# Tuning a minibinder against a DUF1871 family protein

The target is a DUF1871 family protein from Desertihabitans, or possibly one domain of it: MVRISATPPGRGPAQQIVRAGLQRWDPIGSIRAGGPADEYDDLVEPVLETAASGAGAETLGSALRQVLRSDYGLSRPEGECVDVARDVLEGLHAGRHLPPPGTTEPAPEDSGTGFVRG

The starting design is a 72-residue minibinder: SPIVLPVDDRFVVVIERVNGEFVFEVREKRTGRVYARIAVPVEIVLNSRAYPQYSPKELIREAIRRAREAAQ

Predicted structure:
């Protein structure tokens, strides 16, 4: 259920890693220009959920690129988006926030585009 | 200094904070022609939870939409 009141800020350790990666990337320059610190906060949970489902850097990077197109109308190179995704995934693995490899939760779909929403 | 964002092969968005406003300009790359410009007070943009249609995301989308319409 989508609530009207904001969920607690995405401030768990995993959420903080994702948030920091998105803010470092700052693909629309909003943070650099002095815009809202929460510019990318609506992406934190979808990115974390996609990573937790076992997505690799290419799949997650493609999803980041698609969200820039769908939400902002902007294009960014696929390689940049993959590099950002890799950086975020490396941080999540280093913090032990992802399932171990070989945990057998199979990916339920064969599509890898877009974020899991919902 | 201004932020320059690629939109597509034809357009960029230029974002600048000038005199208490965020300014979003869509320019054609080849000519430099301005196809759209939106300026909004910084305090409104920073309070985008109260004014969701004035978030940077929505302002960028709207500026691009206007530019494409103007280019038709």
């Amino acid at each position: 259920m989508v609530r009207i009141s904001a969920t607690p800020p995405g401030r768990g350790p995993a959420q903080q890693i994702v948030r920091a990666g998105l803010q470092r990337w700052d693909p629309i320059g909003s943070i650099r220009a002095g815009g809202p610190a929460d510019e990318y906060d609506d992406l934190v949970e979808p990115v974390l959920e996609t990573a937790a489902s076992g997505a690799g850097a290419e799949t997650l990077g493609s999803a980041l690129r698609q969200v820039l197109r769908s939400d902002y109308g902007l294009s960014r190179p696929e390689g940049e988006c993959v590099d950002v995704a890799r950086d975020v995934l490396e941080g999540l693995h280093a913090g032990r926030h992802l399932p171990p490899p070989g945990t057998t939760e199979p990916a339920p779909e064969d599509s890898g585009t877009g974020f899991v929403r919902g | 200094s201004p932020i320059v964002l690629p939109v597509d092969d034809r357009f960029v968005v230029v974002i600048e904070r000038v005199n208490g406003e965020f300014v979003f300009e869509v320019r054609e790359k080849r000519t430099g022609r301005v196809y759209a410009r939106i300026a909004v007070p910084v305090e409104i943009v920073l309070n985008s939870r109260a004014y969701p249609q004035y978030s940077p995301k929505e302002l960028i989308r709207e500026a691009i939409r206007r530019a494409r319409e103007a280019a038709q």

Much of the binding site is made of loops. The target's Ile28 and Leu74 offer hydrophobic side chains, while the stretch from Gly29 to Pro36 is rich in small residues that leave the backbone accessible. Asp38, Glu39, Asp42 and Asp71 supply negative charge, and the backbone of Ser75 can hydrogen-bond to the binder's first strand.

Each candidate makes one mutation in the parent sequence, the best design up to that point. All structures and binding changes here are computational predictions, not experimental observations.

## L46M

Leu46, in the binder's first helix, rests against the target's Gly35 and Pro36. Does L46M compromise binding? No, predicted binding is about the same, and the parent sequence stays.

Methionine reaches the same residues, suggesting that either hydrophobic side chain can cover this patch.

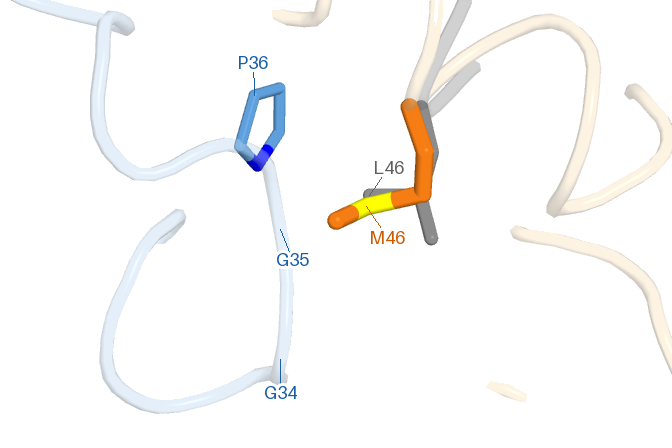
L46M beside the target's Gly34, Gly35 and Pro36, with the old side chain in gray, the new one in orange and target residues in blue. Throughout, dashed lines are the polar contacts of just the one model drawn; a bond that most other predictions lack is treated as absent in the text.

## I3F

Ile3, on the binder's first strand, lies against the target's Gly29 and Arg32. Would I3F disrupt binding? Yes, binding is predicted to weaken.

Phenylalanine keeps those partners and adds the target's Ile28, but the binder's Ile60 and Ile64 lose touch with the target's Leu74 and Gly73, respectively. The larger ring may gain its contact by displacing the second helix.

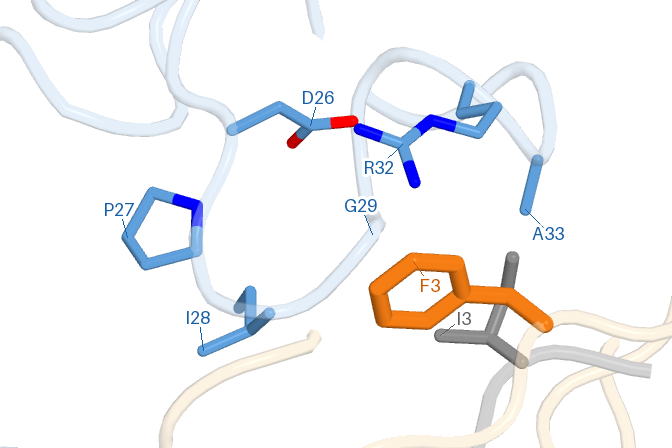
I3F with the target's Ile28, Gly29, Arg32 and their neighbors.

## R61A

Arg61, in the binder's second helix, leans on the target's Asp71 and Tyr72 and hydrogen-bonds to the Asp71 backbone. Does R61A weaken or strengthen the binder's grip? It weakens the computed grip.

Alanine retains only the Tyr72 contact. Arginine's reach and hydrogen-bonding tip probably matter here, and a methyl group offers neither.

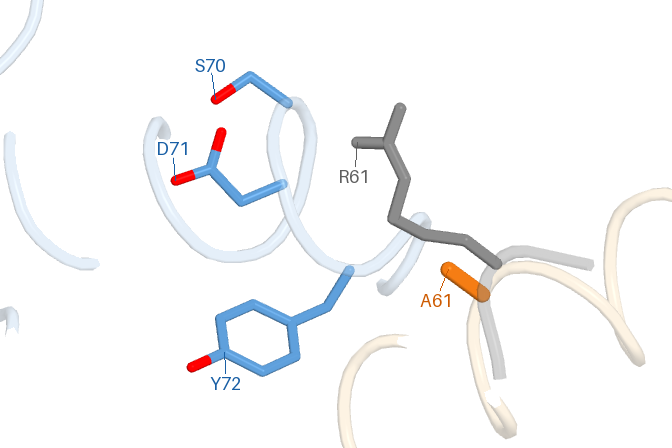
R61A next to the target's Ser70, Asp71 and Tyr72.

## S48R

Ser48 sits in a binder loop and only grazes the target's Pro36. What does S48R do to binding? Predicted binding becomes stronger, and this candidate becomes the parent sequence.

Arginine lies along the target's Pro36 and Asp38, hydrogen-bonds to the Asp38 backbone and forms salt bridges with Asp38 and Asp42. The binder's Lys57 gives up its own bridge to Asp42, but a long, positive side chain in this acidic patch appears to be worth the trade.

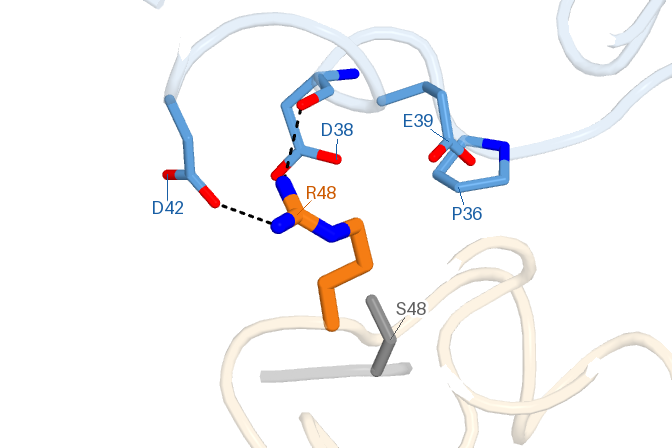
S48R among the target's Pro36, Asp38, Glu39 and Asp42.

## R48W

The binder's Arg48 now engages the target's Pro36, Asp38 and Asp42. Does R48W compromise binding? Yes, modelled binding suffers, so arginine stays.

Tryptophan still meets Pro36 and Asp38 and hydrogen-bonds to the latter, but it cannot form salt bridges. The binder's Arg49 picks up bridges to both aspartates, while its Lys57 loses one to the target's Asp71. Charge on a neighboring residue apparently does not make up for these losses.

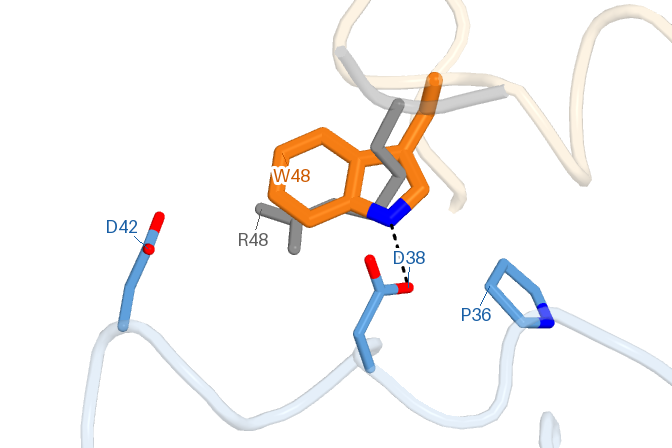
R48W near the target's Pro36, Asp38 and Asp42, with the old binder laid onto the new pose.

## P56F

Pro56, in the binder's second helix, touches the target's Pro36 and Glu39. Would P56F disrupt binding? No, it enhances predicted binding and is carried forward.

Phenylalanine keeps both contacts and extends to the target's Ile28, Ser30, Ala33 and Gly35. The likely benefit is shape: small target residues let a broad ring come close and cover surface that proline cannot reach.

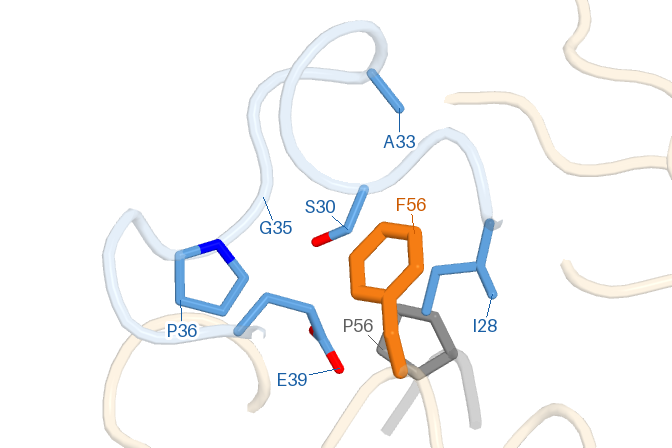
P56F with the target's Ile28, Ser30, Ala33, Gly35, Pro36 and Glu39.

## V45W

Val45, in the binder's first helix, makes only glancing contact with the target's Pro36. Does V45W loosen or tighten the grip? It loosens it, according to the prediction.

Tryptophan settles against the target's Gly34 and Gly35. Meanwhile, the binder's Leu46 loses Gly35 and Pro36, and its Arg48 loses the hydrogen bond to the target's Asp38 backbone. The bulky ring seems to crowd out useful neighbors.

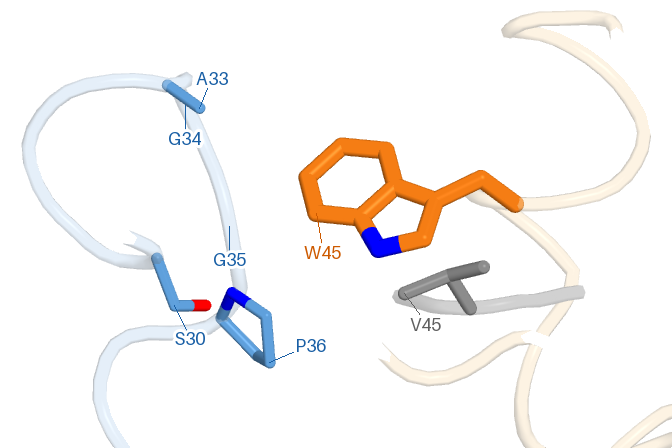
V45W beside the target's Ser30 and the stretch from Ala33 to Pro36.

## V13L

Val13, on the binder's second strand, is just within reach of the target's Leu74. What consequence does V13L have? Essentially none for computed binding, and the parent sequence keeps valine.

Although longer, leucine finds no lasting contact with the target, which suggests that this position contributes little to the interface.

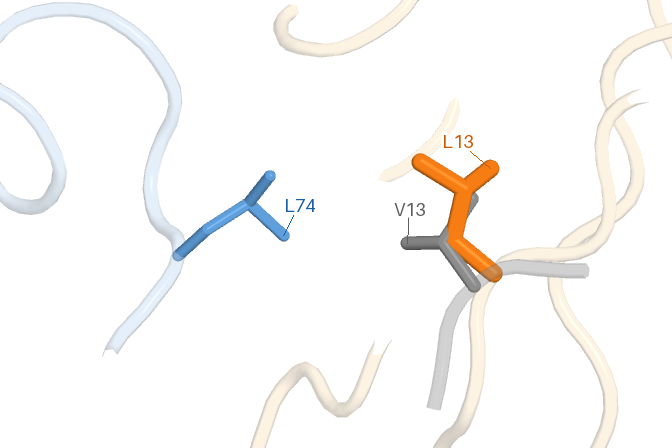
V13L with the target's Leu74.

## R48M

The binder's Arg48 combines contact at the target's Pro36 with a hydrogen bond to the Asp38 backbone and salt bridges to Asp38 and Asp42. Does R48M compromise binding? Yes, binding is expected to be weaker.

Methionine lies against the target's Pro36, Asp38 and Glu39 but makes none of those polar interactions. With serine and tryptophan also trailing arginine, the advantage probably depends on charge as well as length.

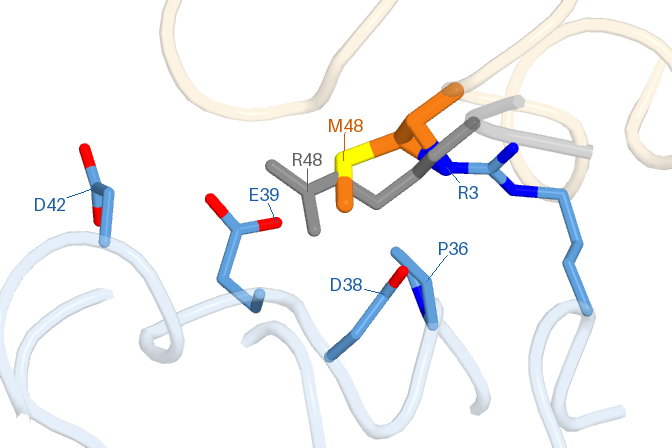
R48M with the target's Arg3, Pro36, Asp38, Glu39 and Asp42.

## V45S

The binder's Val45 still just brushes the target's Pro36. Would V45S disrupt binding? Yes, predicted binding declines.

Serine has no stable contact with the target, and the contacts alone do not explain the decline. Valine may provide some hydrophobic support that a small polar residue lacks.

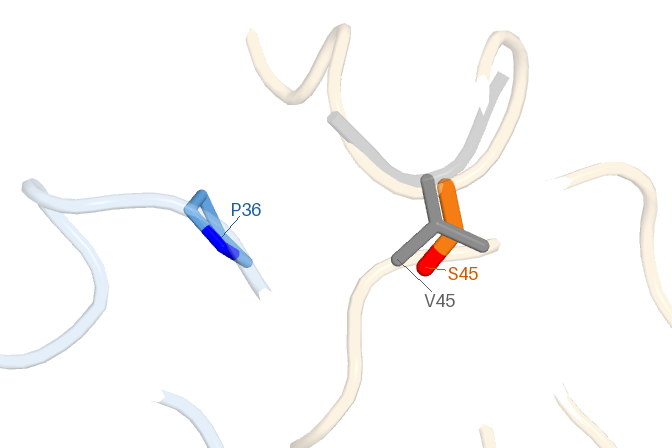
V45S near the target's Pro36.

## V45I

Isoleucine adds one carbon to the binder's Val45, at the fringe of the target's Pro36. Does V45I weaken or strengthen the grip? Neither: the modelled grip is essentially unchanged, and valine remains.

Isoleucine makes fuller contact with Pro36. However, the binder's Phe56 loses the target's Ala33 and Gly35, and its Arg61 loses the hydrogen bond to Asp71, so gains and losses may cancel.

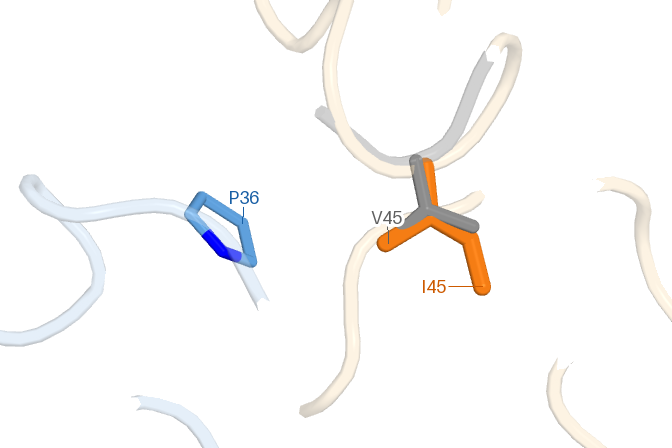
V45I near the target's Pro36.

## P6S

Pro6, on the binder's first strand, shares a backbone-to-backbone hydrogen bond with the target's Ser75. What effect does P6S have? Binding is predicted to become stronger, and serine joins the parent sequence.

Serine makes the same bond, so the contacts offer no clear explanation. Proline restricts backbone geometry and generally suits strands poorly, and removing it may let this strand sit more comfortably.

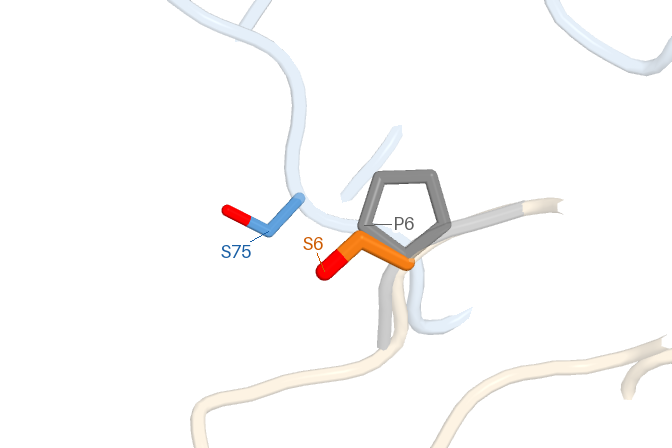
P6S alongside the target's Ser75.

## F56Y

In the current parent sequence, the binder's Phe56 covers the target's Ile28, Ser30, Gly35 and Pro36. Does F56Y compromise binding? Yes, computed binding is weaker.

Tyrosine hydrogen-bonds to the backbone of the target's Ile28 and Gly29 and still touches Ser30, but leaves Gly35 and Pro36. The binder's Leu46 also loses Pro36, and its Lys57 loses the bridge to Asp71. Satisfying the added hydroxyl may pull the ring out of a better position.

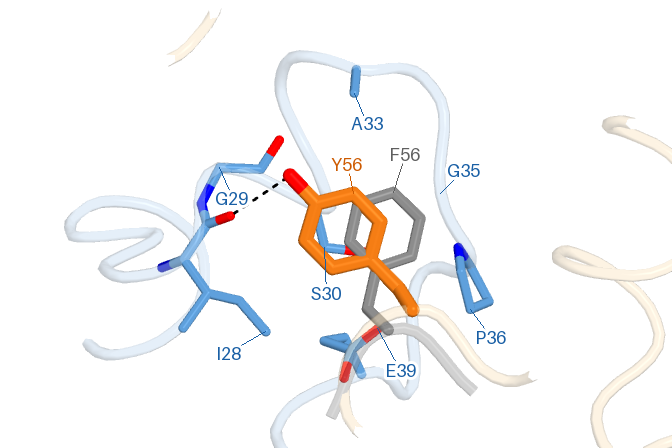
F56Y with target residues including Ile28, Gly29, Ser30, Gly35 and Pro36.

## K57F

Lys57, in the binder's second helix, now forms salt bridges with the target's Asp42 and Asp71 and rests against Tyr72. Would K57F disrupt binding? Yes, the prediction is for weaker binding.

Phenylalanine nestles among the target's Ile28, Tyr40, Leu68 and Tyr72, but the lysine's bridges vanish and the binder's Phe56 loses Gly35 and Pro36. The new hydrophobic contacts apparently cannot repay those costs.

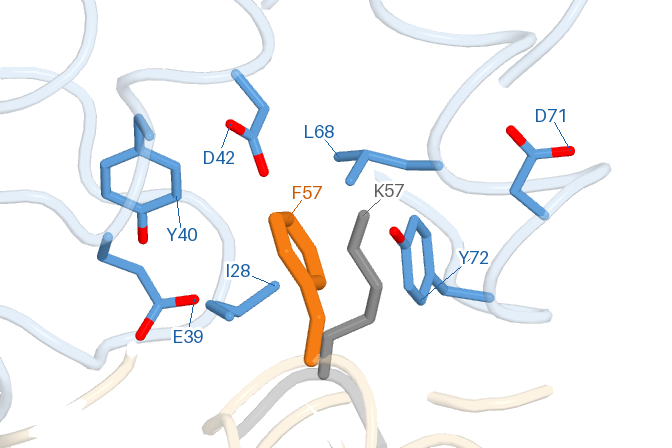
K57F with target residues including Ile28, Tyr40, Asp42, Leu68, Asp71 and Tyr72.

## V23I

Val23, on the binder's third strand, has no consistent contact with the target. Does V23I loosen or tighten the grip? Neither, as predicted binding is about the same, and the mutation is not kept.

Isoleucine does not engage the target either, as one might expect of a conservative change away from the interface.

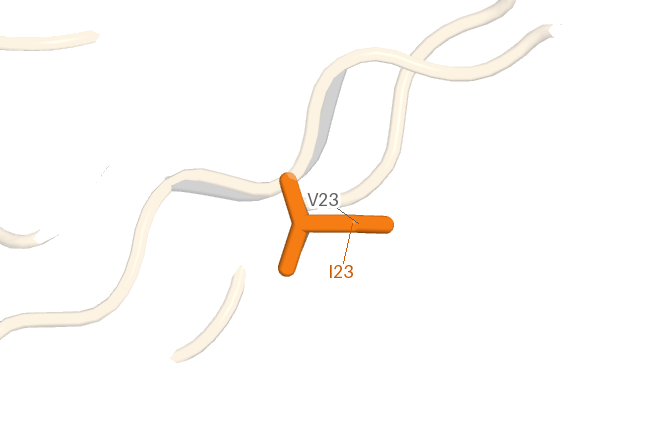
V23I, with no target residue close enough to be drawn.

## L5M

Leu5, on the binder's first strand, sits against the target's Ile28 and Leu74. What consequence does L5M have? Predicted binding becomes far weaker, so leucine stays.

Methionine touches the same residues, and the binder's Ser6 even gains a hydrogen bond to the target's Ser75, so the contacts do not account for the large drop. One possibility is that branched leucine fits this spot more precisely than flexible methionine.

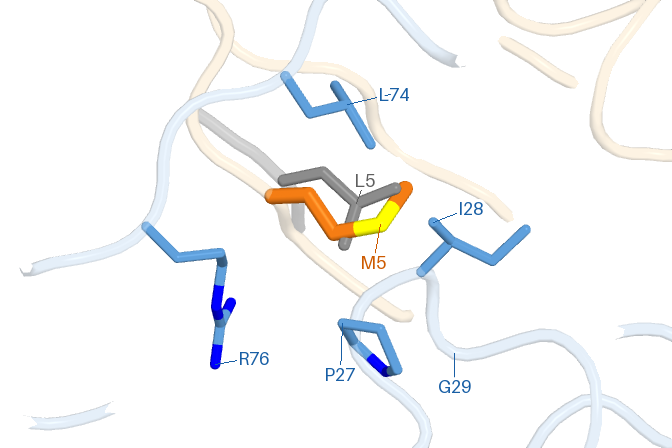
L5M with the target's Pro27, Ile28, Gly29, Leu74 and Arg76.

## The final design: P6S, S48R and P56F

The best design carries these three mutations: SPIVLSVDDRFVVVIERVNGEFVFEVREKRTGRVYARIAVPVEIVLNRRAYPQYSFKELIREAIRRAREAAQ

It is predicted to bind far better than the starting design, and its interface is modelled with confidence.

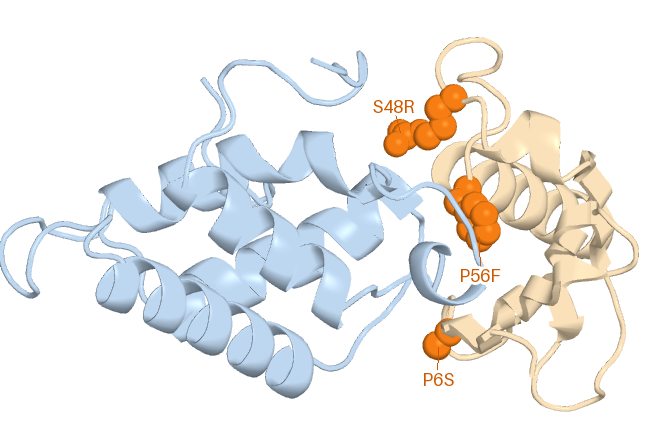
The final complex, with the target in pale blue, the binder in pale orange and side chains that differ from the start as orange spheres.

## What this target wants from a binder

The predictions favor well-fitted hydrophobic side chains over the target's loops. The binder's Leu5 and Ile60 meet the target's Ile28 and Leu74, while Phe56 spans Ile28, Ser30, Gly35 and Pro36. The binder's Ile3, Phe22, Leu46 and Ile64 extend that surface. Methionine is tolerated at position 46 but strongly disfavored at 5, and position 45 prefers valine or isoleucine to tryptophan or serine.

Toward the acidic residues, the predictions favor long, positive side chains: Arg48 by the target's Asp38, Lys57 between Asp42 and Asp71, and Arg61 at the backbone of Ser70 and Asp71. At binder position 6, which pairs with the target's Ser75 backbone, serine is preferred to proline.

The changes to avoid, by these predictions, are neutral replacements for those charged residues, large rings at positions 3 and 45, and a hydroxyl on the ring at 56. Several of these make new contacts while established ones disappear, so each mutation is best judged across the whole interface.